Biochemist: The target is an OmpH family outer membrane protein: MKRTSIFAAVLGLLVSISALQQPAQAGWTIYERQVRLRKEVSQGMKANELTKKEYDGLNDSLTKIDERIKKMKAKNLGKLSIKDQGKIEKSLNDVSLKIQKYRLEKRVAK

The starting minibinder is: DEEEEEEDEIFKERLDQIFDVMEDANDIMFALREQLADLAEAEEDDEEVIRDIRRAIRFLMMLRDALLEIAEVLVKLLKRARRARREEEDDD

The predicted pose of the binder on its target:
Amino acid sequence: MKRTSIFAAVLGLLVSISALQQPAQAGWTIYERQVRLRKEVSQGMKANELTKKEYDGLNDSLTKIDERIKKMKAKNLGKLSIKDQGKIEKSLNDVSLKIQKYRLEKRVAK
Amino acid sequence: DEEEEEEDEIFKERLDQIFDVMEDANDIMFALREQLADLAEAEEDDEEVIRDIRRAIRFLMMLRDALLEIAEVLVKLLKRARRARREEEDDD
Repeated sequence: MKRTSIFAAVLGLLVSISALQQPAQAGWTIYERQVRLRKEVSQGMKANELTKKEYDGLNDSLTKIDERIKKMKAKNLGKLSIKDQGKIEKSLNDVSLKIQKYRLEKRVAK
Repeated sequence: DEEEEEEDEIFKERLDQIFDVMEDANDIMFALREQLADLAEAEEDDEEVIRDIRRAIRFLMMLRDALLEIAEVLVKLLKRARRARREEEDDD
């Protein structure tokens, strides 16, 4: 089907462009992501871009992610399975979006 | 004060819309990563399919970054409009 080939060609073109500008994130561990997110939360609070309730909630979410990682590793010989890694990455992505949104909302109020 | 509160609500709604799309991108990336995990468990070795899924994930990451940049531009535009309004009030 030529239409199917067109979709594959469009995806291939977009990925080729992305490969030229793709960030070098190979080697970022889940722990490195958590360190970055806690730093962003701290920076947001220092900049008055998070309320106390938001700050506490974000740190609580990160702590709960830590606890979940520990449980997952205990069941898999100290390592995250491929599927568990995906679940943790999803949770970290969601926390990242909350941080970015709260901070942008407060920057307007300044 | 009343005008600023109304502007904040409109801005928050537009930010919510942008971040909803970003959240959808996260959901799709999760589903695609689940597909990669399923392929690995089944020991499927279709290089073209795996490559295309990884490329779609990278595209979704780029889309999310672009949406964040749009949100940042929206913030800058709102702040410029507020500054211009306050300067008019000071001249009166």

Structural biologist: Every structure and binding outcome here is predicted rather than measured.

Biochemist: With threonine in place of the binder's Asn26 and tryptophan in place of its Asp38, does it still hold onto the target as well?

Structural biologist: No, it is predicted to hold far less well. In the binder's first helix, Asn26 rests against target Asn93, which threonine only grazes. Tryptophan gives up Asp38's salt bridge to target Lys83 and finds no steady partner. Either loss could matter, and the starting design remains the baseline.

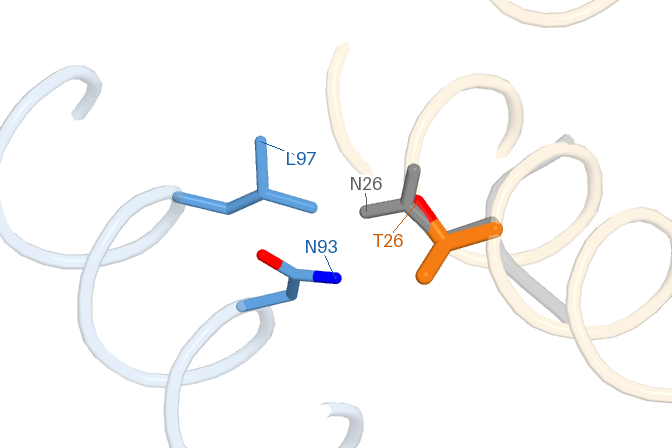
Threonine in place of Asn26 near target Asn93 and Leu97, with the old side chain gray, the new one orange and target residues blue. These views use one predicted model apiece and draw its polar contacts as dashes; some don't hold up in repeat predictions, and the text doesn't count them.

Biochemist: Would you expect glutamate in place of Phe19 and histidine in place of Met62 to destabilise the complex?

Structural biologist: No, stability likely stays the same, so the baseline stands. Phe19, in the first helix, lies against target Leu97, Gln100, Lys101 and Leu104; glutamate keeps only Lys101. The binder shifts, however, and its His62 reaches target Ala24 while its Lys12 meets target Val108, perhaps compensating.

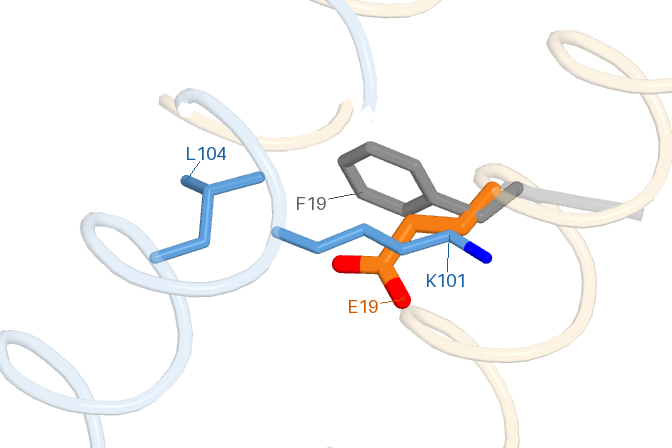
Glutamate in place of Phe19, with target Lys101 and Leu104.

Biochemist: Would tryptophan in place of Glu23 and alanine in place of Asn26 hurt how the binder sticks?

Structural biologist: Yes, they are predicted to hurt. Tryptophan lies against target Leu97 and Lys98, where glutamate hardly reaches. But alanine loses target Asn93, and binder Arg82 loses its hydrogen bond to the backbone of target Val108. Those losses may outweigh the added hydrophobic contact.

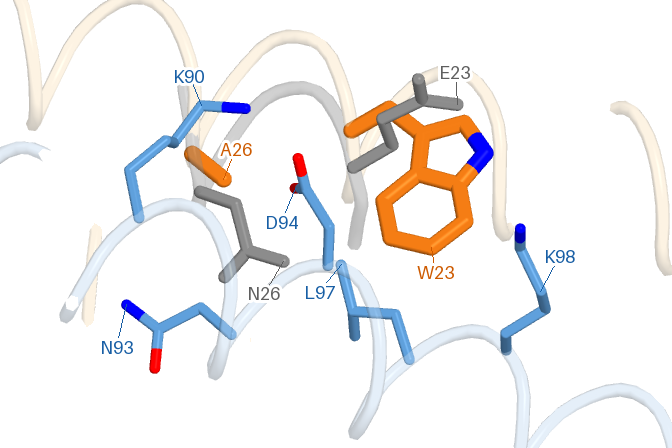
Tryptophan in place of Glu23 and alanine in place of Asn26, with target Lys90, Asn93, Leu97 and Lys98.

Biochemist: What verdict would you give methionine in place of Arg55 and glutamine in place of Met61?

Structural biologist: Neutral; predicted binding is flat. Neither second-helix position has a steady target contact before or after, which probably explains it. Neither mutation is kept.

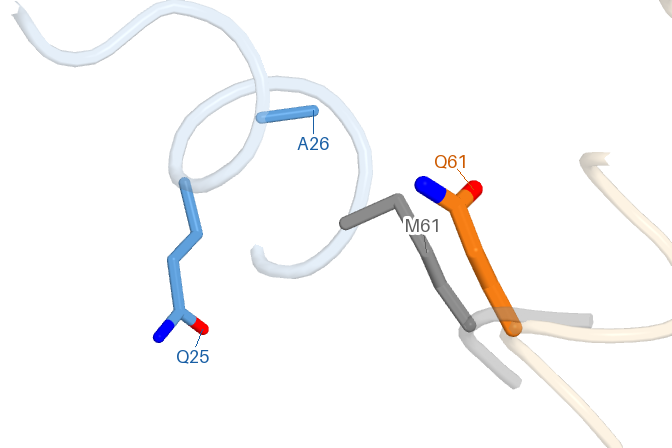
Glutamine in place of Met61, with target Gln25 and Ala26.

Biochemist: Arginine in place of both Lys12 and Leu15: keep or toss?

Structural biologist: Either, as modelled binding is unaffected; the baseline stays. Leu15, in the first helix, touches target Leu104 and Glu105. Arginine there leaves Leu104, meets target Lys101 and forms a salt bridge with Glu105, plausibly an even trade. Binder Arg12 has no steady partner.

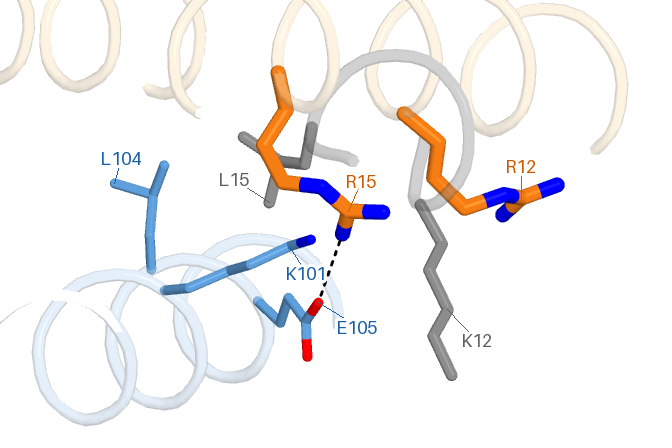
Arginine in place of Leu15 and Lys12, with target Lys101, Leu104 and Glu105.

Biochemist: Does the mutant with aspartate in place of Glu4 and proline in place of Glu34 hold on as well as the baseline?

Structural biologist: No, its predicted hold is far weaker. Position 4 makes no steady contact, and Glu34 only skims target Lys83, so their contacts explain little. Proline lacks the backbone hydrogen a helix needs and may distort the first helix; nearby binder Ala37 does lose target Lys83.

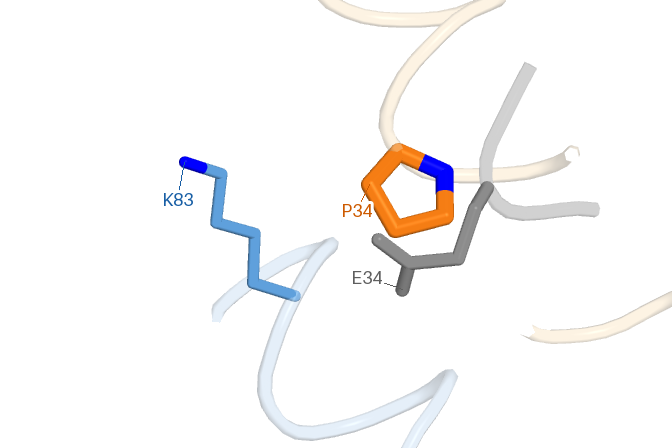
Proline in place of Glu34, with target Lys83.

Biochemist: Would phenylalanine in place of Val75 and glutamate in place of Lys79 destabilise the complex?

Structural biologist: Yes, it is likely destabilised. In the second helix, phenylalanine keeps valine's contacts with target Leu104 and Val108 and adds Arg107, while Glu79 finds no steady partner. Binder Glu72 and Leu78 lose target Leu104 and Val108 respectively, suggesting that the bulky ring displaces its neighbours.

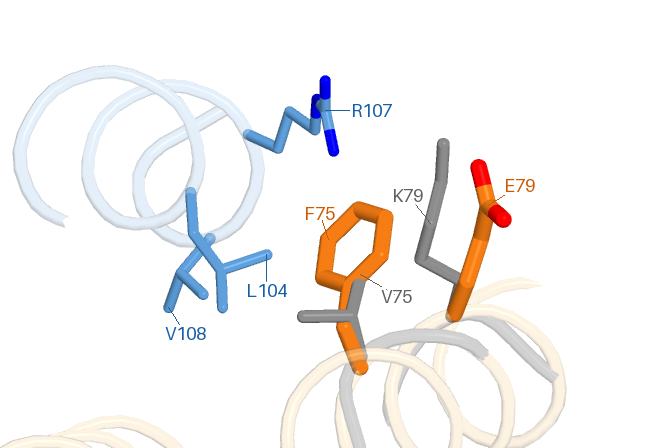
Phenylalanine in place of Val75 and glutamate in place of Lys79, with target Leu104, Arg107 and Val108.

Biochemist: Would tyrosine in place of Phe59 and phenylalanine in place of Met61 hurt binding?

Structural biologist: No, there is likely no real effect. Position 59 loses target Leu14, while the new ring at 61 settles against target Pro23 and Gln25. Gains and losses may cancel, and the baseline is unchanged.

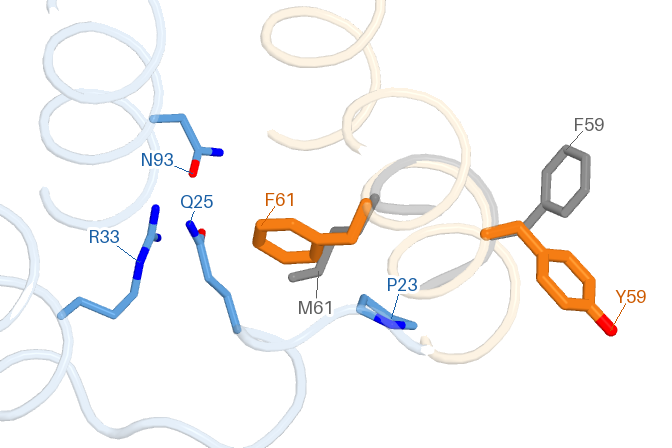
Phenylalanine in place of Met61 and tyrosine in place of Phe59, with target Pro23, Gln25, Arg33 and Asn93.

Biochemist: What is your verdict on valine in place of Glu23 and serine in place of Met29?

Structural biologist: Unfavourable; predicted binding goes down. Position 23 only brushes target Leu97 either way, and serine loses just a marginal touch on target Asn93, so the contacts don't explain it. Both newcomers favour helices less, which might weaken the first helix.

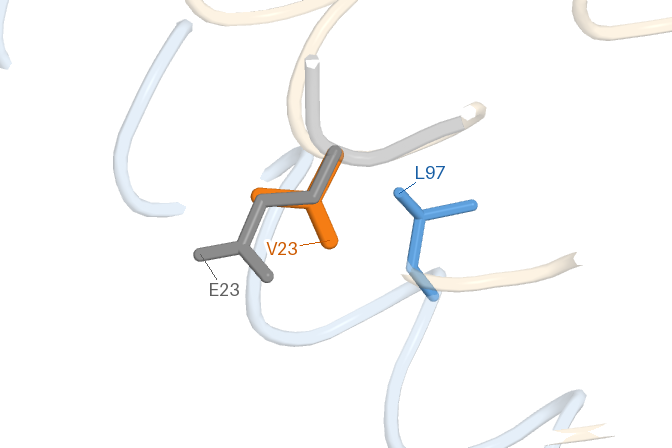
Valine in place of Glu23, with target Leu97.

Biochemist: Methionine in place of Phe19 and leucine in place of Met22: keep or toss?

Structural biologist: Toss; computed binding worsens. Leucine preserves position 22's contact with target Leu97, but Met19 loses target Leu97 and Gln100. Binder Asp16 also loses its salt bridge to target Lys101. A flexible chain may cover this patch less well than a broad ring.

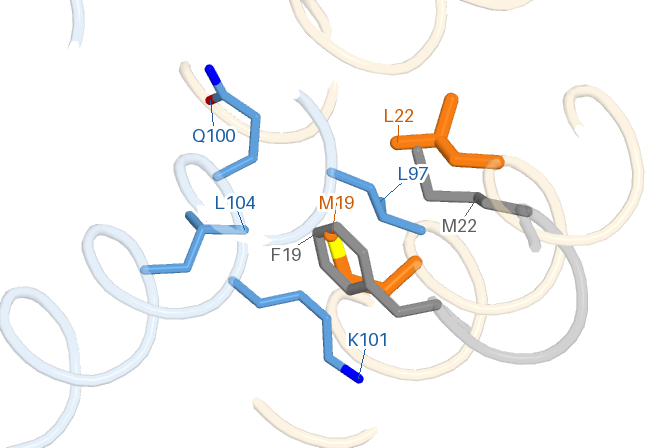
Methionine in place of Phe19 and leucine in place of Met22, with target Leu97, Gln100, Lys101 and Leu104.

Biochemist: With leucine in place of both Met29 and Phe30, does the binder still hold on as well?

Structural biologist: Yes, just as well in the prediction, though the baseline stays. Leu30 covers target Gly86, Lys87 and Lys90 as phenylalanine does, so an aromatic ring seems unnecessary there. Position 29 has little contact to lose.

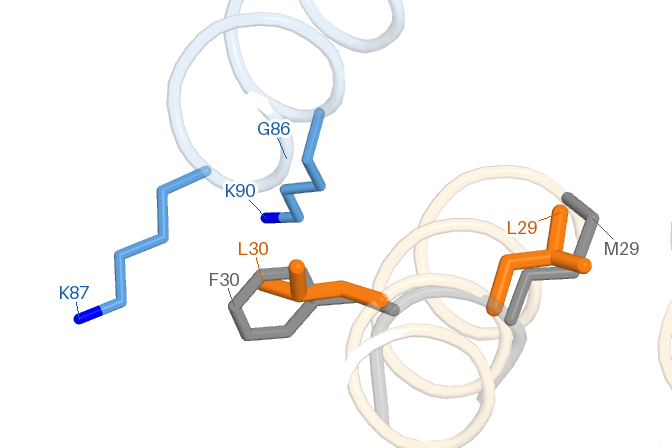
Leucine in place of Phe30 and Met29, with target Gly86, Lys87 and Lys90.

Biochemist: Would you expect glutamine in place of Ile28 and methionine in place of Glu34 to destabilise the complex?

Structural biologist: No, it is likely stabilised, and this mutant becomes the baseline. Where Glu34 scarcely reaches target Lys83, methionine nestles against both Lys83 and Gly86. A nonpolar chain may suit the lysine's hydrocarbon stem and the surface glycine leaves open. Position 28 has no steady contact either way, though its mutation could contribute indirectly.

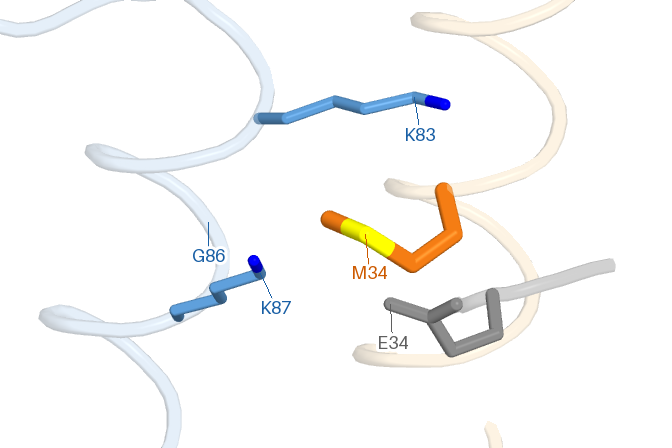
Methionine in place of Glu34, with target Lys83, Gly86 and Lys87.

Biochemist: Would tryptophan in place of Ile70 and arginine in place of Lys79 hurt how this new baseline sticks?

Structural biologist: No, they likely have no real effect, and neither is carried forward. Tryptophan reaches target Leu13, and arginine lies more closely against target Arg107 than lysine does. Pairing positive charges may offset the extra contact.

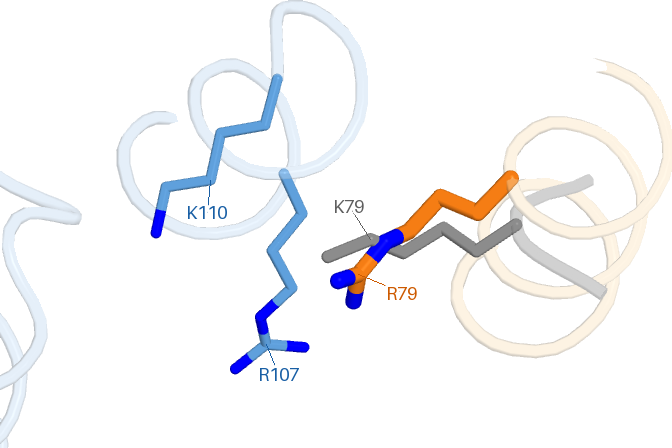
Arginine in place of Lys79, with target Arg107 and Lys110.

Biochemist: What verdict would you give glutamine in place of Ile70 and glutamate in place of Lys79?

Structural biologist: Favourable; predicted binding goes up, and both join the baseline. Glu79 replaces a like charge with a salt bridge to target Arg107, while Gln70 lightly brushes target Leu14, Val15 and Ser16. The binder shifts, bringing its Met62 onto target Pro23 and its Val75 onto target Arg107. The bridge is a plausible cause, but Glu79 doesn't form it alongside Phe75, so its value probably depends on its surroundings.

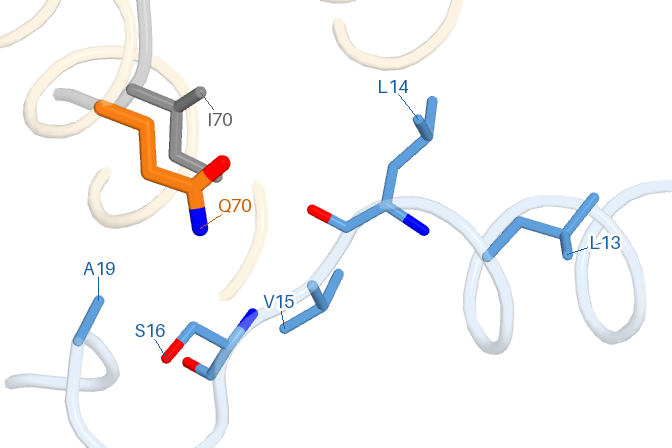
Glutamine in place of Ile70, with target Leu14, Val15 and Ser16.

Biochemist: Leucine in place of Ala40 and glutamine in place of Arg82: keep or toss?

Structural biologist: Either; expected binding is unaffected, so the baseline stands. Leucine gains contact with target Ile82, but binder Glu41 loses its salt bridge to target Lys83. Binder Arg82 hydrogen-bonds to the backbone of target Arg107 and Val108, and glutamine retains the Val108 bond, which may suffice.

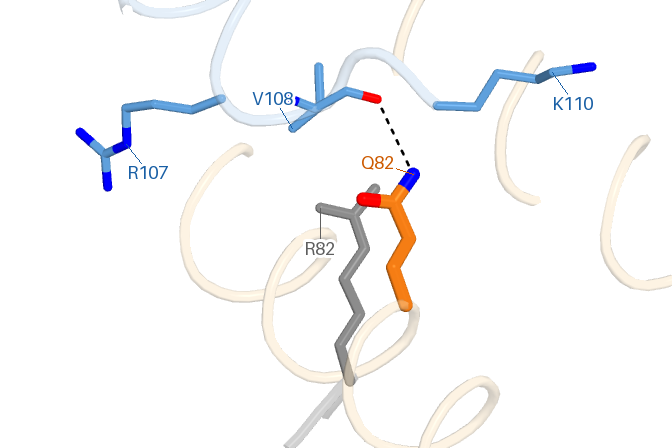
Glutamine in place of Arg82, with target Arg107, Val108 and Lys110.

Biochemist: Does the mutant with phenylalanine in place of Asn26 and aspartate in place of Glu72 hold on as well?

Structural biologist: No, it is predicted to hold far less well. Phenylalanine still touches target Asn93 but cannot make asparagine's hydrogen bond to that residue's backbone, and binder Asp27 loses its salt bridge to target Lys90. Position 72 trades contact with target Leu104 for a salt bridge to target Arg107, apparently without making up the difference.

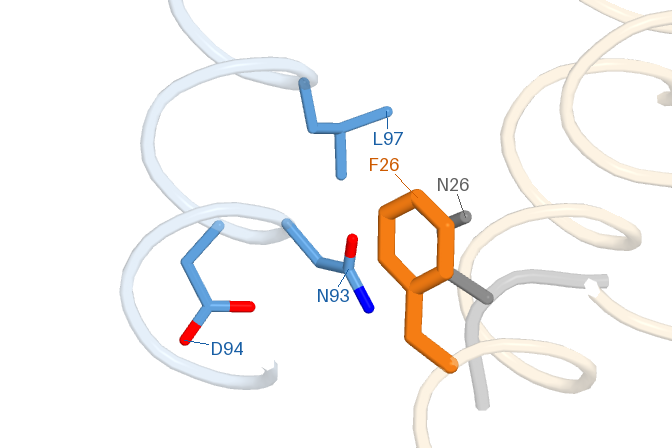
Phenylalanine in place of Asn26, with target Asn93, Asp94 and Leu97.

Biochemist: Would tyrosine in place of Phe19 and valine in place of Leu63 destabilise the complex?

Structural biologist: Yes, it is likely much less stable. Tyrosine keeps target Lys101 and Leu104 but loses Leu97 and Gln100, perhaps because its hydroxyl fits this patch poorly. Position 63 has no steady target contact with either residue, though valine could unsettle the second helix.

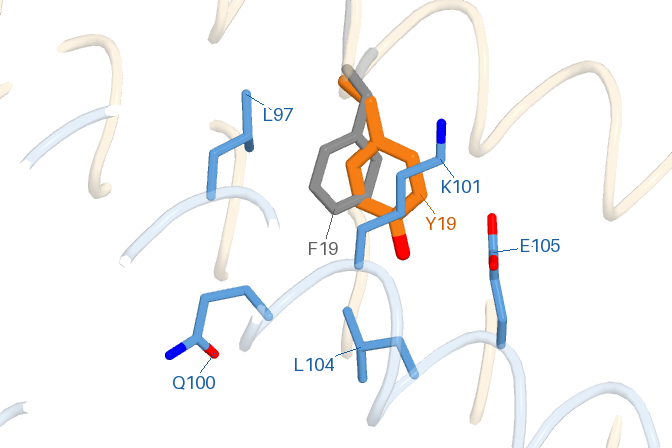
Tyrosine in place of Phe19, with target Leu97, Gln100, Lys101 and Leu104.

Biochemist: Would glutamate in place of Phe19 and glutamine in place of Asn26 hurt binding?

Structural biologist: Yes, they are predicted to hurt badly. This mutant cannot be placed reliably on the target, so its contacts are unknown. Glu19 is tolerated alongside His62 in the starting design, so the trouble may be losing the ring while also disturbing the hydrogen bond to target Asn93.

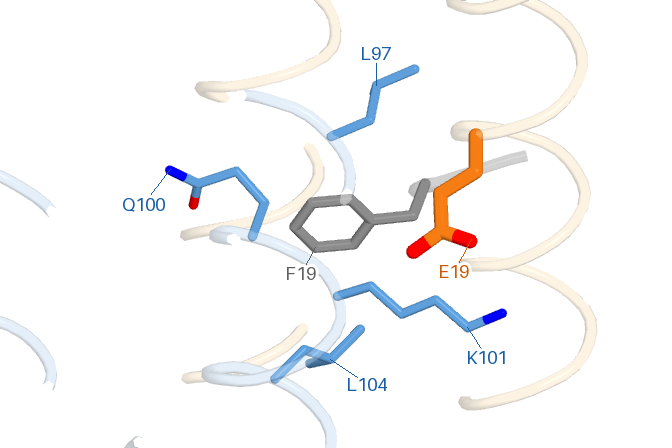
Glutamate in place of Phe19, with target Leu97, Gln100, Lys101 and Leu104.

Biochemist: Which design comes out best overall?

Structural biologist: The one with glutamine in place of Ile28 and Ile70, methionine in place of Glu34 and glutamate in place of Lys79. Its predicted binding is far better than the starting design's, and its interface is confidently modelled.

Its sequence is: DEEEEEEDEIFKERLDQIFDVMEDANDQMFALRMQLADLAEAEEDDEEVIRDIRRAIRFLMMLRDALLEQAEVLVKLLERARRARREEEDDD

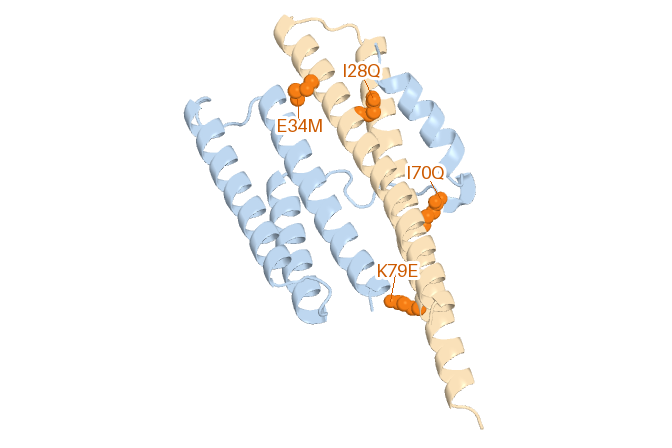
The whole final complex, with the target pale blue, the binder pale orange and side chains that differ from the start as orange spheres.

Biochemist: So what does this target want from a binder?

Structural biologist: Mutations come in pairs here, so individual preferences are inferences. On the binder's first helix, the predictions favour Phe19 spanning target Leu97 to Leu104, Asn26 hydrogen-bonding to target Asn93, and nonpolar side chains near target Gly86: phenylalanine or leucine at 30, methionine at 34. Acidic residues complement the target's lysines, with Asp16 meeting Lys101, Asp27 meeting Lys90, and Asp38 and Glu41 meeting Lys83.

On the second helix, they favour compact Val75 against target Leu104 and Val108, Glu79 opposite target Arg107 with Gln70 as its companion mutation, and a hydrogen-bond donor at 82 for the target's backbone.

They disfavour proline within the first helix, a bulky ring at 75, and replacing Asn26 or, in most pairings, Phe19. Extra hydrophobic contact at binder positions 40, 61 or 70 brings no predicted gain in these mutants.